# A minibinder against a plasmid maintenance killer protein

The target was a plasmid maintenance system killer family protein from unclassified Cyanobacteriota.

Target sequence: MIRSAGDKRTKRFLEGDRVKECEQISRKAQLLLRQLNRAKTLQDVSSPRYNRLHQLKGELKEFYSLSIDKQYRIIFRWDSENGDAHDVGITDYH

Starting binder: MSEKEKKIIRLIYAFEIHSEQFAEAIPYALSAALKPSSSSSSPSGSDDDIMDFIFDAFDDHFDFFRDMFKEIKKELEKD

The two are predicted to dock like this:
Amino acid sequence: MIRSAGDKRTKRFLEGDRVKECEQISRKAQLLLRQLNRAKTLQDVSSPRYNRLHQLKGELKEFYSLSIDKQYRIIFRWDSENGDAHDVGITDYH
Amino acid sequence: MSEKEKKIIRLIYAFEIHSEQFAEAIPYALSAALKPSSSSSSPSGSDDDIMDFIFDAFDDHFDFFRDMFKEIKKELEKD
């Protein structure tokens, strides 16, 4: 379950507000976020494979990534003991 | 609500999400394939790459749907 957003833009998007910067990806992002919010394990978001679930490296090593498209992704920390996602953010990774 | 009912409802929600994901992915990939070759923002490099993505997406979602319906059938046949 999603427990927190990592930034205000993502928080507004999760609350159902229209976010102008996210309008072009809004549907795909909403679908991924709904999938993440209902997940009990990381395996629940690993399918379909085009989600490209993977762990980030370096300073973000606690974070996982789900692809929205070629430009945008969802990042989050995963608490495997409780099945919760924290610091959820929509970001580009160009 | 019983544990059986909770499990079936979770499967119904997962079916909804996967169905909407599939409905989004295929038209998007096909639309990218129809764009002029001068578009560098196209997600596909060739028609074979687009078709590979479409078949992989179909297989992934179909496997999920098949497994999910098997699980629903099994839950409905309990007791």

Nothing was measured at the bench: all structures and effects on binding are computed predictions.

## Helix 1 near target R38 and S47

The first mutant, K7E/H18N, was predicted to bind far worse than the starting design, which remained the incumbent. In the binder's first helix, K7 had made no lasting contact, while H18 had rested against target S47. The mutant could not be placed reliably on the target, so its contacts were unknown. Losing the histidine ring may have mattered, but the substitutions were not tested separately.

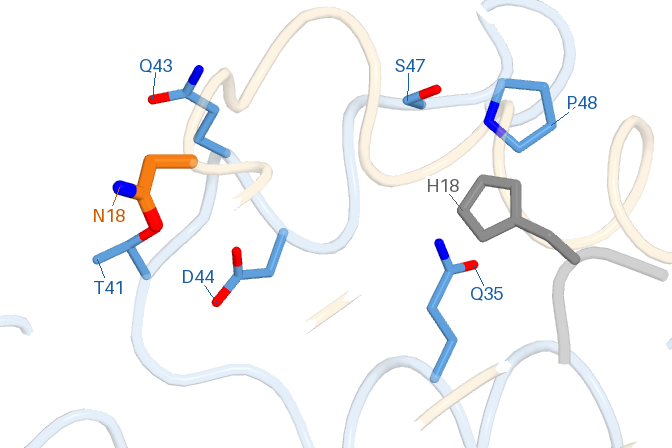
H18N overlaid on the incumbent's pose near target S47 and P48, with the old side chain gray, the new one orange and target residues blue. Here and below, any dashes link polar atoms that lie close in one sampled model; a bond that most other predictions lack is treated as absent in the text.

K7E/I17L also had a far lower predicted affinity. Binder I17 had nestled against target R34, Q35 and R38. Leucine is just as hydrophobic but branches farther from the backbone, which might alter that fit; no dependable pose emerged to confirm this.

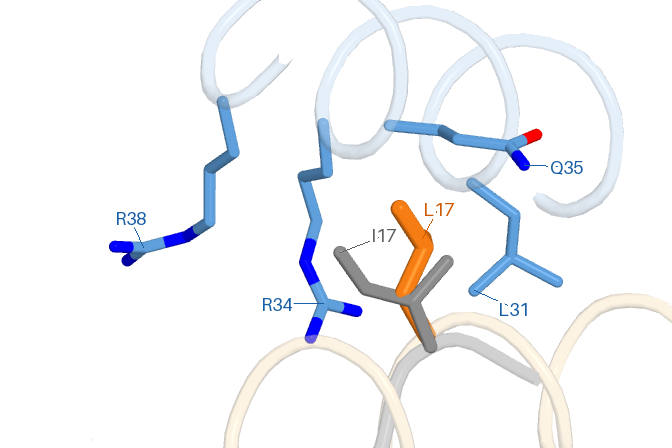
I17L overlaid on the incumbent's pose beside target R34, Q35 and R38.

For Y13E/H18N, predicted affinity was again far lower, and the pose uncertain. Besides changing H18, this mutant removed the helix 1 tyrosine that lay against target R38. Glutamate could in principle pair with arginine, but it lacks a broad ring to pack against it.

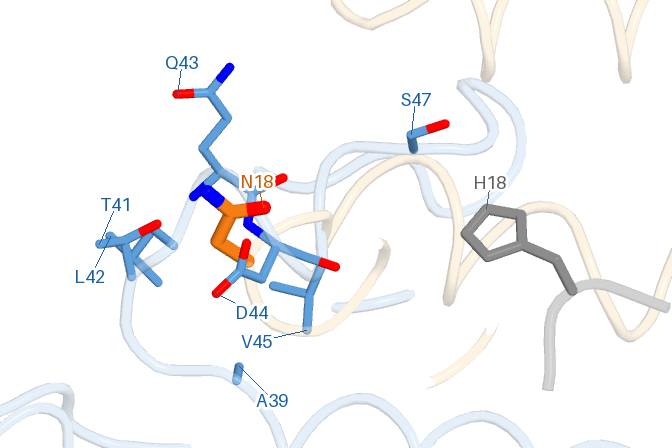
H18N overlaid on the incumbent's pose near target D44, V45 and S47.

H18N/P43K was predicted to bind far worse, with no settled position on the target. Binder P43 sat in the loop between the helices and made no persistent contact. Suspicion thus fell on H18 and its contact with target S47, although replacing proline can also change a loop's flexibility.

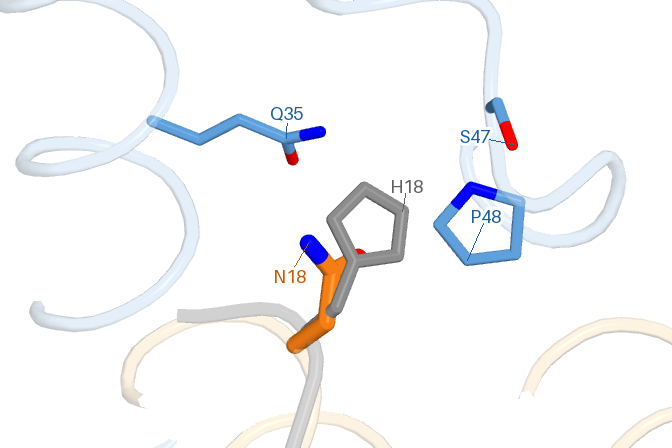
H18N overlaid on the incumbent's pose beside target Q35, S47 and P48.

Predicted affinity fell sharply with Y13D/H18N. Aspartate is shorter than glutamate and less suited to a helix, and it likewise offered target R38 a charge in place of a ring. With the pose unresolved and H18N present again, its own effect remained unclear.

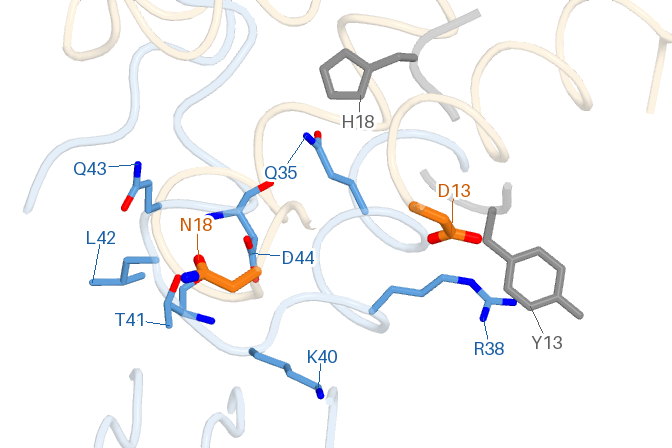
Y13D and H18N overlaid on the incumbent's pose near target Q35, R38 and K40.

## Helix 1 near target L31 and R34

R10Q/E20T was predicted to bind far worse than the incumbent, still the starting design. Binder R10 had leaned on target K40, and binder E20 had touched target L31 while forming a salt bridge with R34. Short, neutral threonine cannot make that bridge, a plausible cost, though the mutant's placement was too doubtful to show what replaced it.

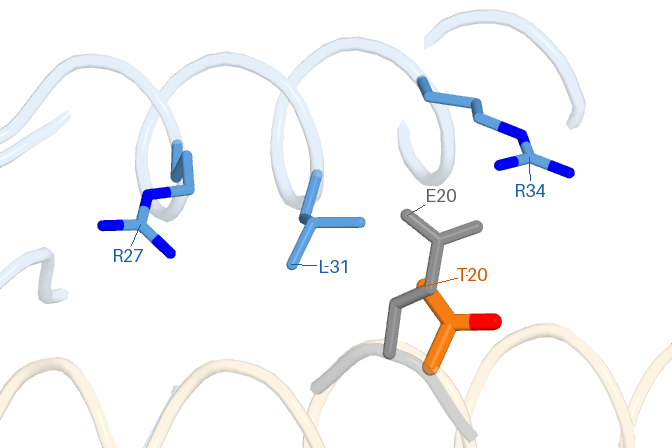
E20T beside target R27, L31 and R34.

With E20G/M68K, predicted affinity was also far lower and no credible pose was found. Binder M68, in helix 2, had no regular partner on the target. Glycine removed the side chain at position 20 altogether and tends to loosen helices. Both replacements of E20 were consistent with a need for an acid opposite target R34.

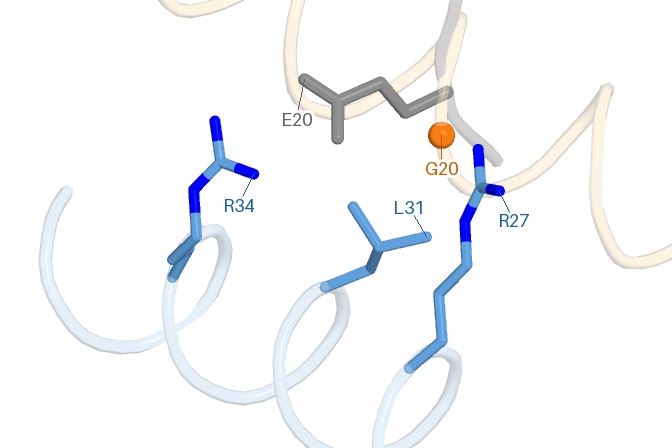
E20G overlaid on the incumbent's pose near target R27, L31 and R34.

I17N/P43E was predicted to bind far worse and could not be positioned with confidence. The loop substitution involved no established contact, whereas asparagine put a polar amide where isoleucine had met target R34, Q35 and R38. Together with the leucine mutant, this suggested that both shape and hydrophobicity might matter at position 17.

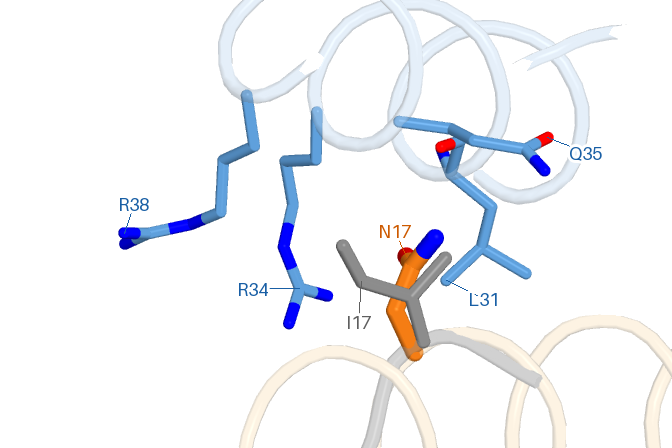
I17N overlaid on the incumbent's pose among target L31, R34, Q35 and R38.

## Around target R49 and Y50

Predicted affinity was far lower for I17L/D60N, whose pose was indeterminate. Binder D60, in helix 2, had packed against target P48 and R49, forming both a hydrogen bond to the R49 backbone and a salt bridge to its side chain. Asparagine keeps the shape but loses the charge. Since I17L had already appeared in a mutant with low predicted affinity, D60N could not be singled out.

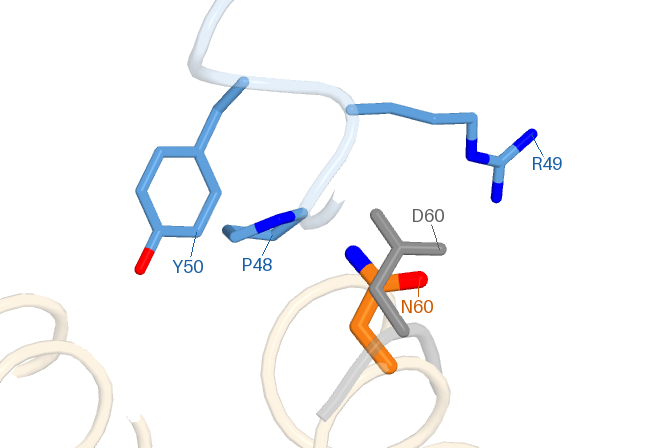
D60N overlaid on the incumbent's pose beside target P48, R49 and Y50.

Q21K/F22Y was predicted to bind far worse. In helix 1, F22 had only grazed target Y50, but Q21 had touched target L31 and hydrogen-bonded to Q35, with a further, backbone-mediated hydrogen bond to Y50. Lysine cannot both donate and accept hydrogen bonds as glutamine does, and it brings positive charge to an already basic surface. Without a trustworthy pose, these explanations remained tentative.

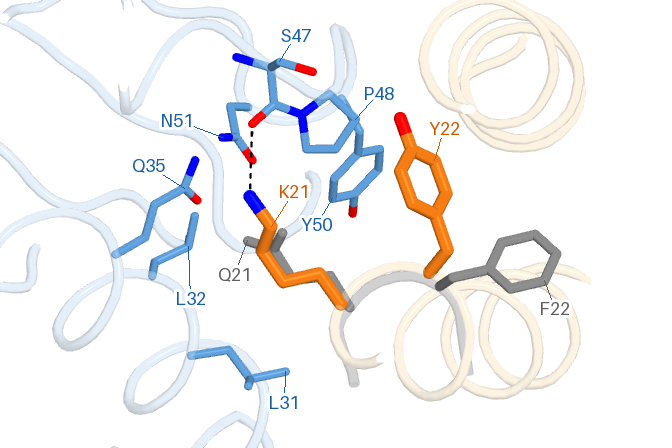
Q21K and F22Y near target L31, Q35 and Y50.

S42E/D60Q gave a much lower predicted affinity and no well-defined complex. Binder S42 was a loop residue without a stable contact. Glutamine, like asparagine, neutralized position 60, so loss of the salt bridge to target R49 was a reasonable suspect in both cases.

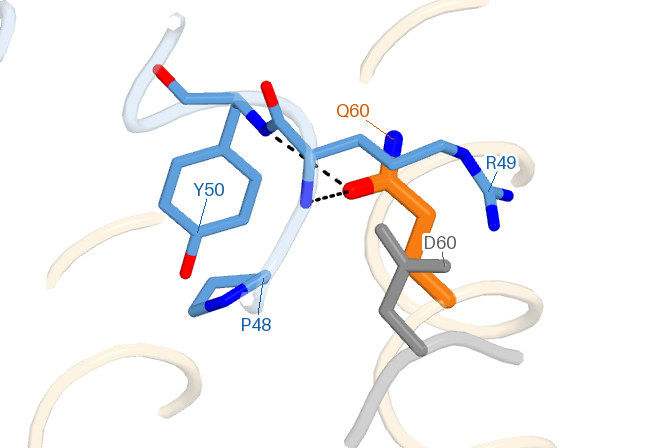
D60Q beside target P48, R49 and Y50.

The mutant Q21I/P43S was predicted to bind far worse, again with an ambiguous pose. Alongside another change to the loop proline, it exchanged glutamine for a side chain that might suit target L31 but cannot hydrogen-bond to Q35. Both replacements at position 21 pointed toward a role for the amide.

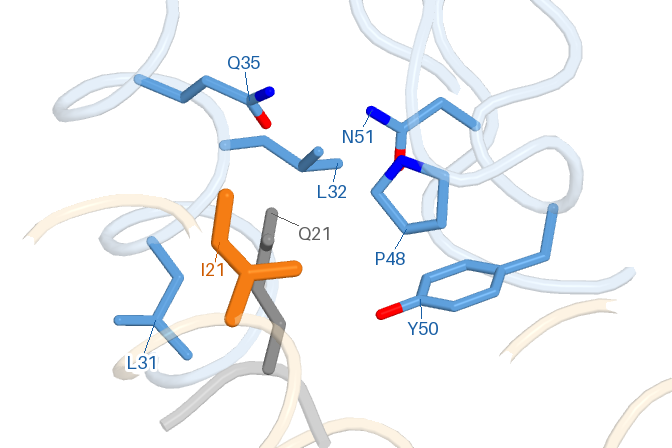
Q21I near target L31, Q35 and Y50.

For P43H/F53Q, predicted affinity was lower, though the drop was less severe than the earlier ones. Binder F53, in helix 2, had lain against target Y50, and glutamine probably covers that aromatic ring less well. The new contacts could not be established, nor the loop substitution's share of the effect.

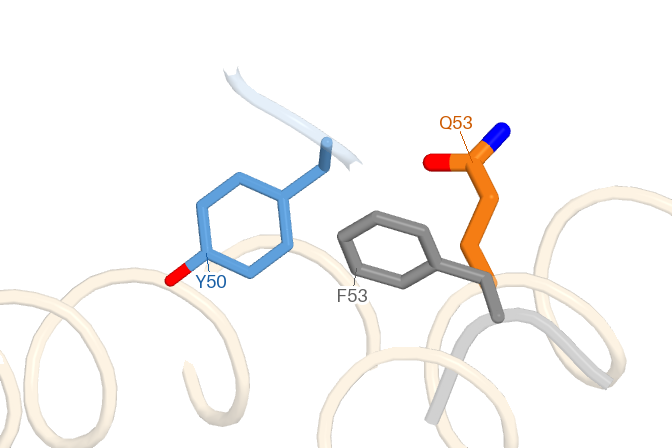
F53Q beside target Y50.

## Along the length of helix 1

A14L/E24L was predicted to bind better and replaced the starting design as the incumbent. Binder A14 had made no sustained contact, whereas L14 reached target R38. Binder E24 had touched target R27 and formed a salt bridge with it; L24 gave up the bridge but packed against both R27 and K28. Arginine and lysine have long hydrocarbon stems, which the leucines may have helped bury. In helix 2, the unchanged D56 also gained packing and a salt bridge with target R49. Neither leucine could be credited alone.

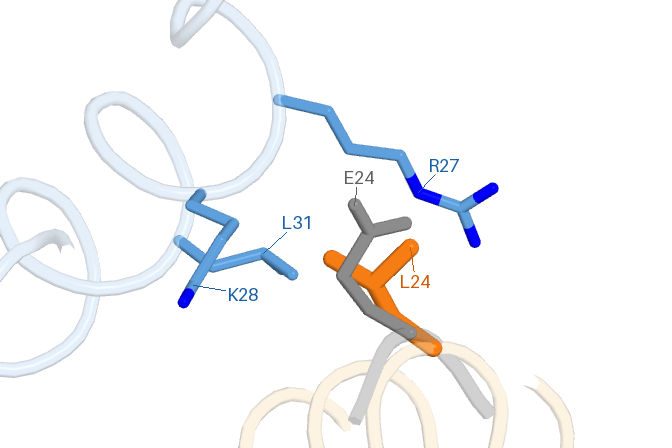
E24L beside target R27, K28 and L31.

On this new background, Y13D/H18N was predicted to bind far worse. In the incumbent, Y13 lay against target R38, and H18 both touched target S47 and hydrogen-bonded to its backbone. The mutant had no reliable pose, so the added leucines apparently could not compensate for replacing these rings.

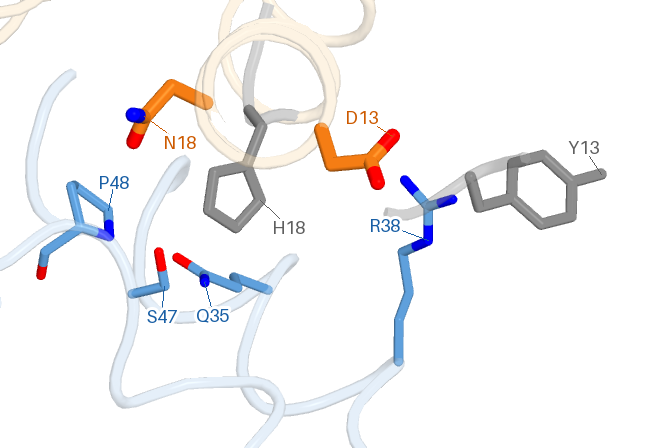
Y13D and H18N near target Q35, R38, S47 and P48.

K7E/Y28E, added to the leucine-bearing incumbent, had a far higher predicted affinity and was kept. Neither binder position had previously held a steady contact. Now E7 formed a salt bridge with target K40, binder E28 formed one with target K28, and binder R10 gained a hydrogen bond to the backbone of target R38. The acids plausibly secured both ends of the contact strip, though their contributions were not separated. The earlier K7E mutants may have suffered from their accompanying substitutions, or from lacking the leucines or E28.

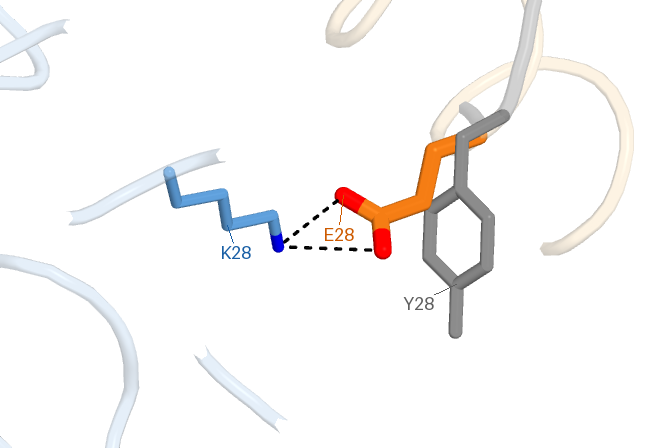
Y28E beside target K28.

## The interface as a whole

The best design carried K7E/A14L/E24L/Y28E. It had a confidently modelled interface and was predicted to bind far better than the starting design.

Its sequence: MSEKEKEIIRLIYLFEIHSEQFALAIPEALSAALKPSSSSSSPSGSDDDIMDFIFDAFDDHFDFFRDMFKEIKKELEKD

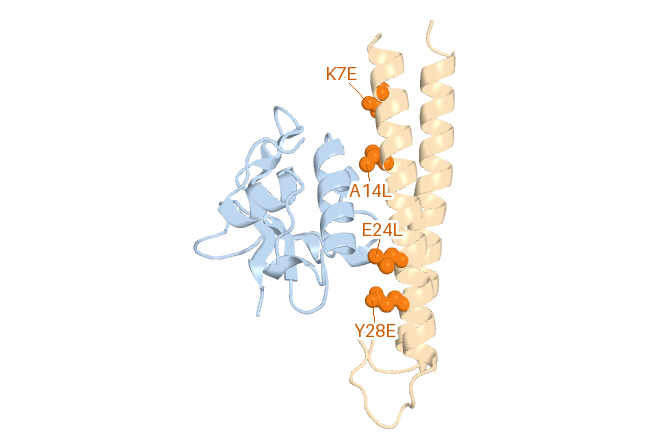
The whole complex, with the target pale blue, the binder pale orange and side chains that differ from the start shown as orange spheres.

The predictions favored a binder that met this basic surface with both acids and nonpolar packing. Acids at binder positions 7 and 28 paired with target K40 and K28, those at 16 and 20 with R34, and those at 56 and 60 with R49. Binder Y13, L14, I17 and L24 covered the target helix running from R27 to R38, while binder R10 engaged the R38 backbone and target D44. Target Q35 was matched by the amide of binder Q21, S47 by binder H18, and Y50 by binder A25, F53, A57 and H61.

The predictions argued against removing the acids at 20 and 60, replacing the rings at 13, 18 and 53 with nonaromatic polar side chains, or disturbing I17 and Q21, even with a change as conservative as I17L. Because every mutant paired substitutions, these remain inferences. The favored pattern preserved those central contacts and added new ones around them, with leucines against the stems of basic residues and glutamates opposite the outlying lysines.